Mutating a minibinder against ribosomal protein bS6

The target is small ribosomal subunit protein bS6 from Alphaproteobacteria.

Target sequence: MNKFEAVLLVSPEISNSQLNKELENFENLLANSKGKVINKENWGLKDLSFSIFNFKKAFYKYFQIEINGNEIKNLSKNLGQNDNILRHLFIRVEKHQELPTKLINEKE

Starting minibinder sequence: GREEELEELYDAIMIGDGELDEDGEIKPPSPAEGIKLAKEIVEALKSRPEPSPAAESLIKRLEKEIKELEELLQ

Predicted structure:
């Protein structure tokens, strides 16, 4: 099992209900690959310094995950085929940082 | 097409992750588009007035990995 941090940039135009479904789908993809979510944070709607598909904003969701490194490519492929996931990032880490971060402690 | 495959790789920046060689060594993703995506995410994370510790840690790690990848691609 390797440790990764993941960030999903999700379409700002989907409903909160659909956003929750997209995040649940990500967690299910992890489970199907025998991975697991260690912790997660909602980073909310953020400005983009550049346009992605003409969007100037995106919902950011941060995850701390564990998964076999040989499964991450397939997970990335599945996310890349989802039109509501504008971008995704996985980066390998040695240790998961402590949560919550300041983003979670902010008032909405 | 090939552009669509590059976009999938571009959307899936996996630095030091599931592309291991036979020895289990990390194999850097090679497309210049992956570097561009990583830089875009860094800029987006920096656009907040006060970056969180998690965002700050990601920024540092991404900038390090971008620099290393750029050196390998020269």
């Amino acid at each position: 099992m390797n440790k990764f941090e993941a960030v999903l940039l999700v379409s700002p135009e989907i409903s909160n209900s659909q956003l929750n479904k997209e995040l649940e789908n990500f967690e299910n993809l992890l489970a199907n690959s025998k991975g697991k979510v260690i912790n997660k944070e909602n980073w909310g709607l953020k400005d983009l310094s550049f346009s992605i598909f003409n969007f100037k904003k995106a919902f950011y969701k941060y995850f701390q995950i564990e998964i076999n490194g040989n499964e991450i490519k397939n997970l990335s492929k599945n996310l890349g085929q989802n039109d509501n996931i504008l971008r995704h990032l996985f980066i390998r880490v040695e240790k998961h940082q402590e949560l919550p971060t300041k983003l979670i402690n902010e008032k909405e | 097409g090939r552009e669509e495959e590059l976009e999938e790789l571009y959307d899936a920046i996996m630095i030091g992750d599931g592309e291991l060689d036979e020895d289990g060594e990390i194999k850097p993703p090679s497309p210049a588009e992956g570097i561009k995506l990583a830089k875009e995410i860094v800029e987006a994370l920096k656009s907040r007035p006060e970056p969180s510790p998690a965002a700050e840690s990601l920024i540092k790690r991404l900038e390090k990995e971008i620099k290393e990848l750029e050196e390998l691609l020269q």

All structures and binding effects below are computed predictions, which only experiments could confirm.

Step 1. I41E/R61W is predicted to destabilize the complex relative to the starting design, which remains the template, the best design so far. The mutations put a charge in place of a hydrophobic side chain in binder helix 2 and a bulky ring in place of a charge in helix 3. Neither design can be placed reliably on the target, so contacts cannot explain the loss.

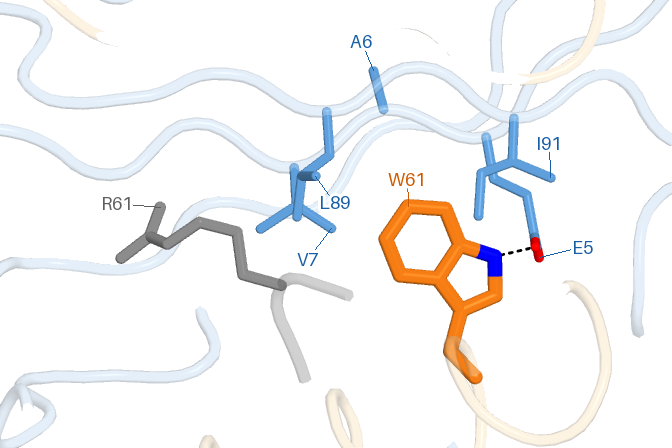
R61W near target V7, L89 and I91, with the old binder laid onto the new pose, the old side chain gray, the new one orange and target residues blue. Each close-up shows one of several predicted models, with close polar atoms joined by dashes; the text goes by what most predictions agree on, which may be fewer bonds.

Step 2. P53D, in binder helix 3, leaves predicted binding about the same. The new aspartate rests against target T101, but the template has no dependable binding geometry to compare it with. The contact brings no evident advantage, and the proline stays.

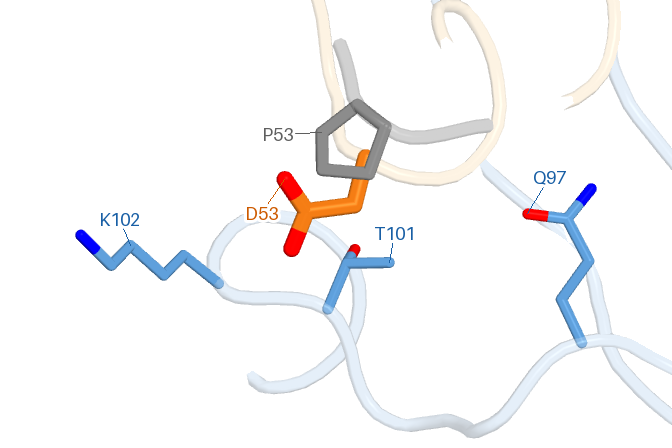
P53D with target Q97, T101 and K102.

Step 3. With A44K, the binder is predicted to bind more weakly. A methyl group in helix 2 gives way to a long, positively charged side chain. The binder's placement is uncertain before and after, so it is unclear whether size or charge is responsible. The mutation is dropped.

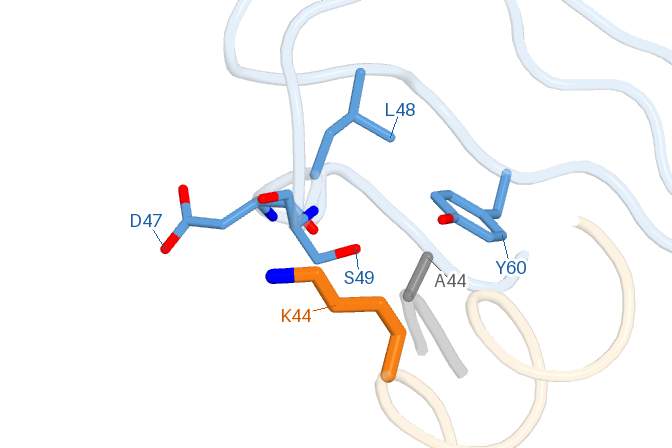
A44K with target D47, L48, S49 and Y60.

Step 4. L58Y is predicted to destabilize the complex, and the template keeps its leucine. Tyrosine brings a larger, more rigid side chain with a polar tip to helix 3, though without a reliable model of either complex the cause remains open.

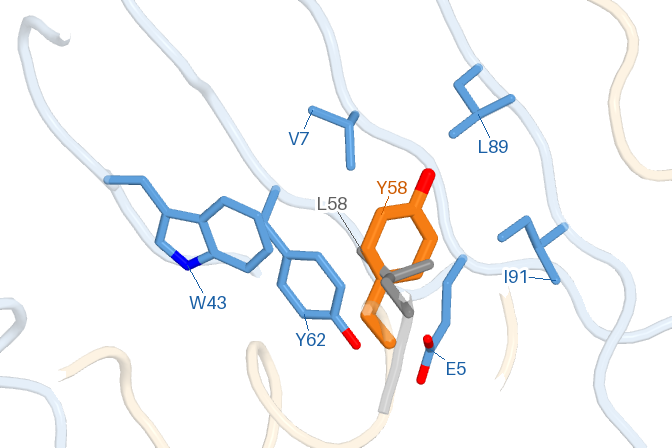
L58Y with target V7, W43, Y62, L89 and I91.

Step 5. A44G is predicted to stabilize the complex and gives the new template. The binder now has a well-defined position, in which its G44 just grazes target K46, D47 and Y60. Glycine usually costs a helix some stability, but here the missing side chain may let helix 2 approach the target more closely. That reading also fits lysine faring worse than alanine in step 3.

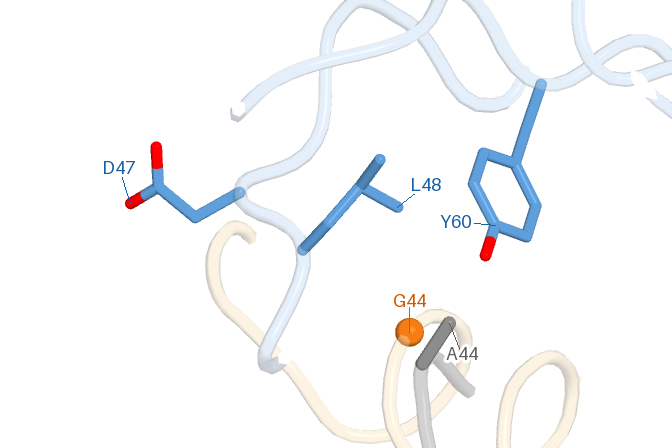
A44G with target D47, L48 and Y60.

Step 6. The L20N/P49Y/A54I variant is predicted to bind far more weakly and is discarded. In the template's loops, L20 lies against target Q81 and the P49 backbone hydrogen bonds to target K46. In helix 3, A54 touches target Y62 and makes a backbone hydrogen bond to target Q97. The variant no longer docks convincingly. Lost leucine packing, a looser loop or crowding by isoleucine could each contribute, and this step cannot separate them.

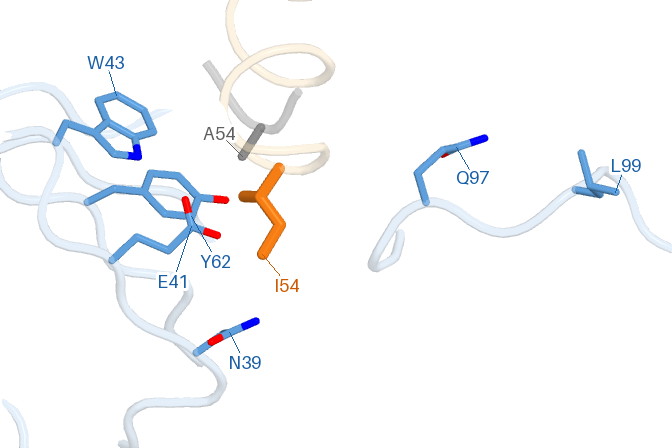
A54I with target E41, W43, Y62 and Q97.

Step 7. I15R is predicted to destabilize the complex severely, so the template is unchanged. I15, in the binder's strand, makes hydrophobic contact with target L89, whereas the arginine variant has no reliable placement. A likely reason is that this nonpolar spot offers little to compensate for taking a charged group out of water.

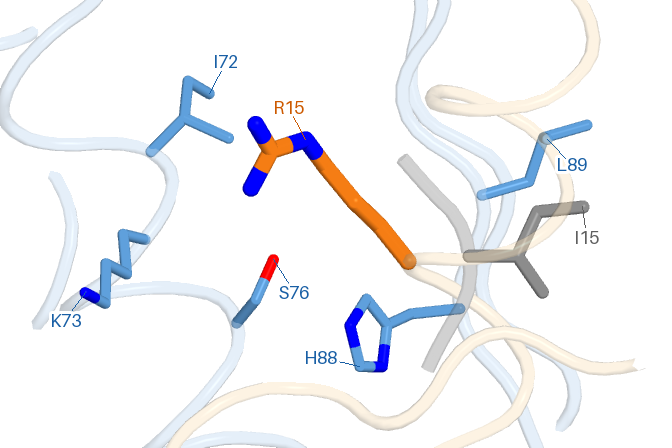
I15R with target S76, H88 and L89.

Step 8. R48W makes little difference to predicted binding and is not kept. The binder's loop arginine only brushes target L45, K46 and D47, while tryptophan settles against target W43, K46 and Y60. Binder I26 also reaches target G80. However, binder S47 and P49 lose their backbone hydrogen bonds to target K46, and S47 loses its bond to the target D47 backbone. The new packing seems to be paid for with the loop's hydrogen bonds.

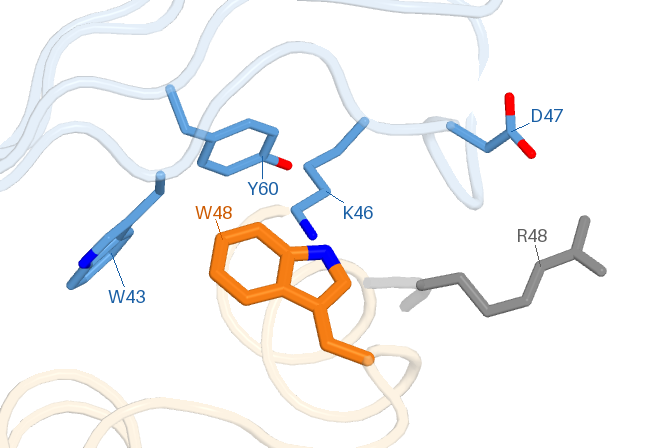
R48W with target W43, K46, D47 and Y60.

Step 9. Predicted binding is essentially unchanged by I26Y. The isoleucine in this binder loop lies across target K73, S76 and K77, and tyrosine keeps only the contacts with S76 and K77. The larger ring finds no new partner on the target's helix, and the template retains isoleucine.

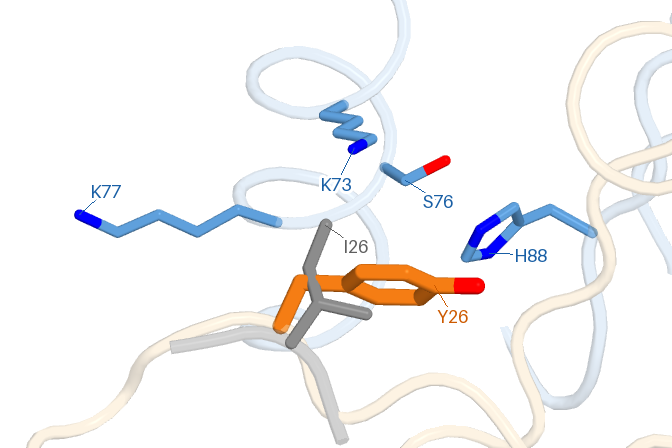
I26Y with target K73, S76, K77 and H88.

Step 10. L45F/L58M is predicted to destabilize the complex greatly and is rejected. In the template, L45 of helix 2 sits against target W43 and Y60, and L58 of helix 3 meets the same tryptophan. With both replaced, the binder's position becomes uncertain. Because the replacements are also hydrophobic, this aromatic patch may be sensitive to side-chain shape, although either mutation could account for the loss.

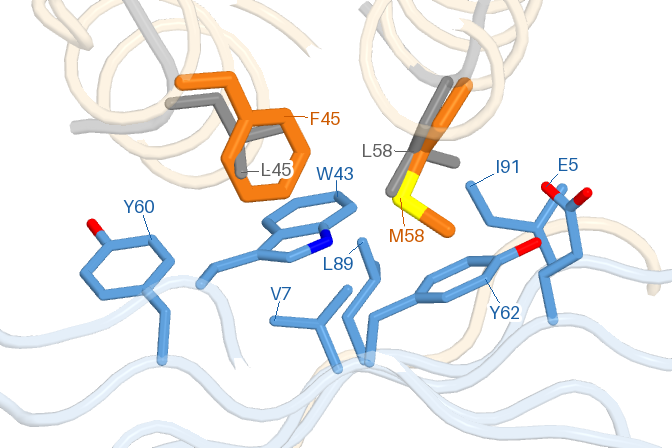
L45F and L58M with target W43, Y60, Y62 and L89.

Step 11. With M14I/I15V, the binder is predicted to bind more tightly, and both mutations enter the template. Binder I14 keeps the methionine's packing with target I72 and F90 and its backbone pairing with F90, but gives up target K73 and S76. Binder V15 still meets target L89. Both new residues are beta-branched, a shape that suits a strand, so the pair may support the binder's strand where it joins the target's sheet. Elsewhere, binder D11 gains a salt bridge to target K73 while binder E25 loses one to target K77, so the benefit need not be purely local.

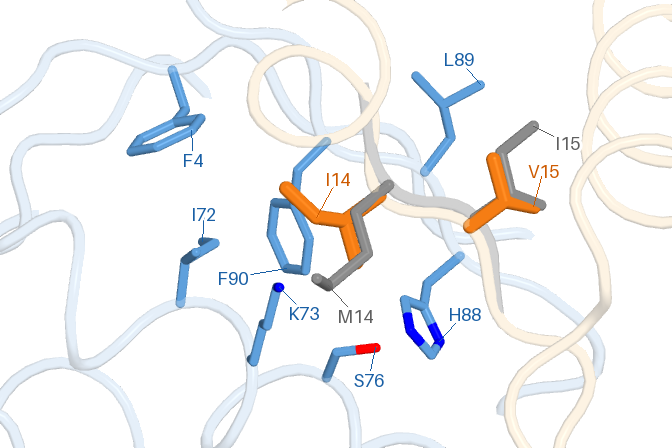
M14I/I15V with target F4, I72, L89 and F90.

Step 12. A12M/I13W is predicted to stabilize the complex further and is carried forward. At the end of binder helix 1, M12 preserves the backbone pairing with target R92 and adds packing against that residue. In the binder's strand, W13 covers target L89 as well as I91, where isoleucine reached only I91. Binder R61 gains a hydrogen bond to the target R92 backbone, and the salt bridge exchange of step 11 reverses. Broader coverage of the target's strand plausibly helps, but neither mutation is tested alone.

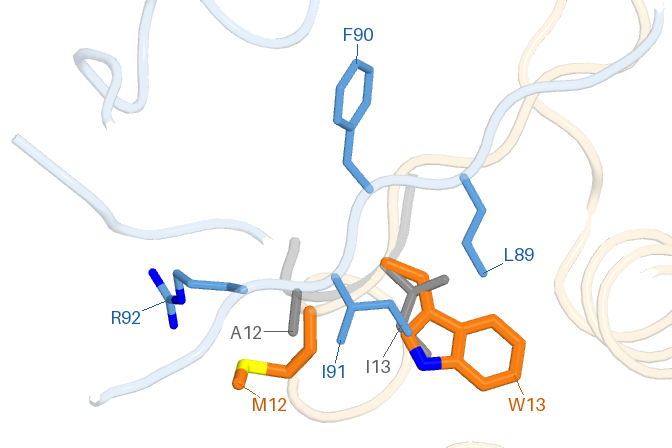
A12M/I13W with target L89, F90, I91 and R92.

Step 13. The I26W/A54Y variant is predicted to bind more tightly and becomes the template. Binder W26 spreads over target K73, S76 and K77, where the previous template's isoleucine touched K77 and G80. The hydrocarbon stems of lysines make a suitable surface for a broad ring. Binder Y54 keeps alanine's contact with target Y62, extends to target E41, Q64, Q97 and L99, and hydrogen bonds to the backbone of Q97 and L99. Although the tyrosine's contacts look impressive, the gain belongs to the pair.

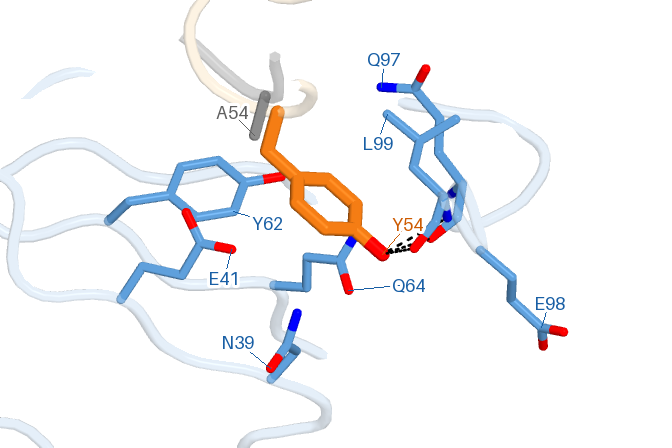
A54Y with target E41, Y62, Q64, Q97 and L99.

Step 14. W13H/Y54A is predicted to destabilize the complex sharply and is set aside. Binder A54 retains only the contact with target Y62. Binder H13 loses the tryptophan's packing against target I91 and pairs with the target R92 backbone in place of binder M12. Meanwhile, binder I14 loses target I72 and its backbone bond to F90, meeting target L89 and I91 instead. This suggests that the strand has slipped out of register, though the tyrosine's lost contacts may matter too.

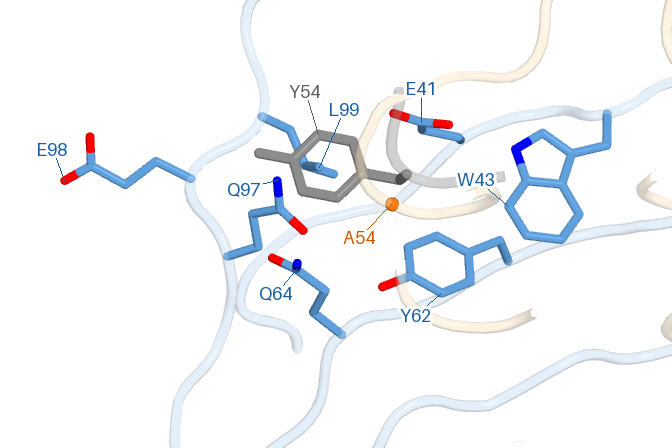
Y54A with target E41, Y62, Q64 and Q97.

Step 15. After G18Y/S47N/A55F, the binder is predicted to bind much more weakly, so none of these mutations is kept. In a binder loop, G18 only skims the target, whereas Y18 contacts target F53, Q81, N82 and D83 and pairs with the L86 backbone. In helix 3, F55 adds target Y62 to alanine's contact with W43. Against this, binder N47 loses the serine's hydrogen bond to the target D47 backbone. The whole binder also shifts, and its M12, L20 and E25 lose packing with target R92, G80 and K77, respectively. The added bulk may win local contacts at the expense of the overall fit.

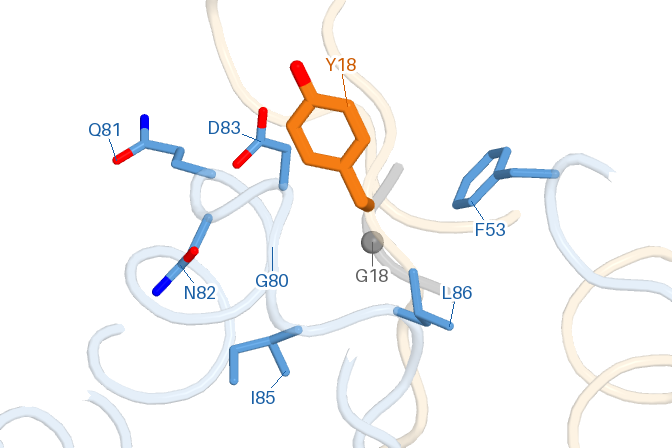
G18Y with target F53, Q81, N82, D83 and L86.

Step 16. D11A/D17N/Y54A is predicted to stabilize the complex, and the template takes all three mutations. Position 11 in binder helix 1 has no persistent target contact before or after. In the loop following the strand, N17 makes a backbone hydrogen bond to target R87, which aspartate hardly reached. Binder G18 now pairs with the target L86 backbone, and binder E19 meets target F53, so removing negative charge may help this loop settle. Binder A54 keeps only target Y62 and a backbone bond to target Q97. The tyrosine is thus dispensable in this setting, which points to W13H as the likelier problem in step 14.

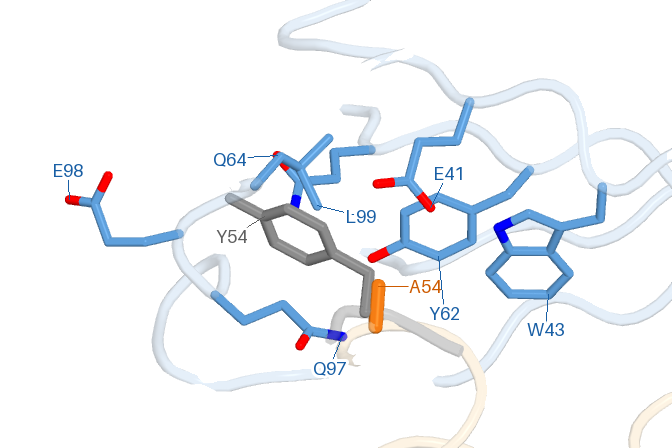
Y54A with target W43, Y62, Q97 and L99.

Step 17. The Y10R/P31Y variant is predicted to bind far more weakly and is not adopted. These positions, in binder helices 1 and 2, have no lasting contact with the target in either design. Even so, binder I14 loses its packing with target F4 and F90, and binder N17 loses its bond to target R87. Direct contacts do not explain this; the mutations may disturb the fold that holds the strand in place.

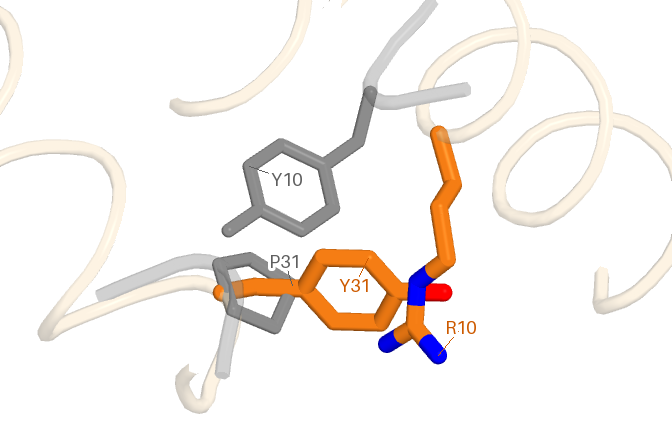
Y10R/P31Y, with no target residue close enough to be drawn.

The best design overall is the template from step 16, which is predicted to bind far more tightly than the start and has a confidently modelled interface. It carries D11A/A12M/I13W/M14I/I15V/D17N/I26W/A44G.

Final sequence: GREEELEELYAMWIVGNGELDEDGEWKPPSPAEGIKLAKEIVEGLKSRPEPSPAAESLIKRLEKEIKELEELLQ

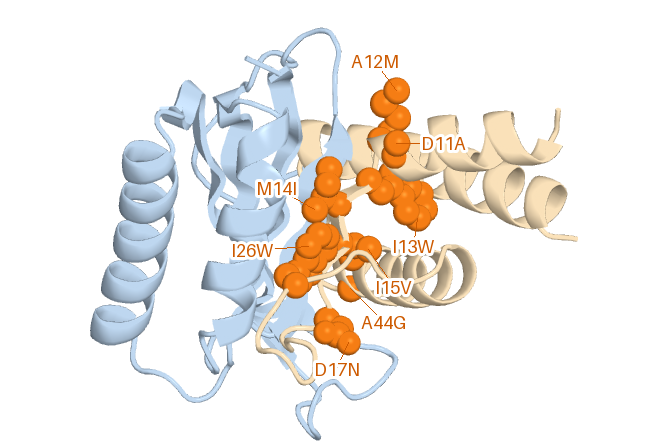
The whole final complex, with the target pale blue, the binder pale orange and the side chains that differ from the start as orange spheres.

The predictions favor a binder that extends the target's sheet, with the backbones of binder M12, I14, G16 and G18 pairing with target R92, F90, H88 and L86. The preferred side chains along the strand are hydrophobic: a large aromatic at binder position 13 over target I91, and beta-branched residues at 14, against target F4, I72 and F90, and at 15, against target L89. Beside the strand, binder L20 and W26 cover the target helix from K73 to Q81, while binder E25 and E40 form salt bridges with target K77 and R87.

On the binder's helices, the models favor leucines at 45 and 58 against target W43, aliphatic residues at 41 and 62 against target L89, and glycine at 44. Alanine suffices at 54. Binder R61 hydrogen bonds to the target R92 backbone, and the loop holding binder S47 and P49 bonds to target K46 and D47. The predictions argue against long, positively charged side chains at binder positions 15 and 44 and, less directly, against histidine at 13, bulk that displaces the binder, and replacing Y10 and P31 together. New contacts appear most useful when the existing backbone pairing survives.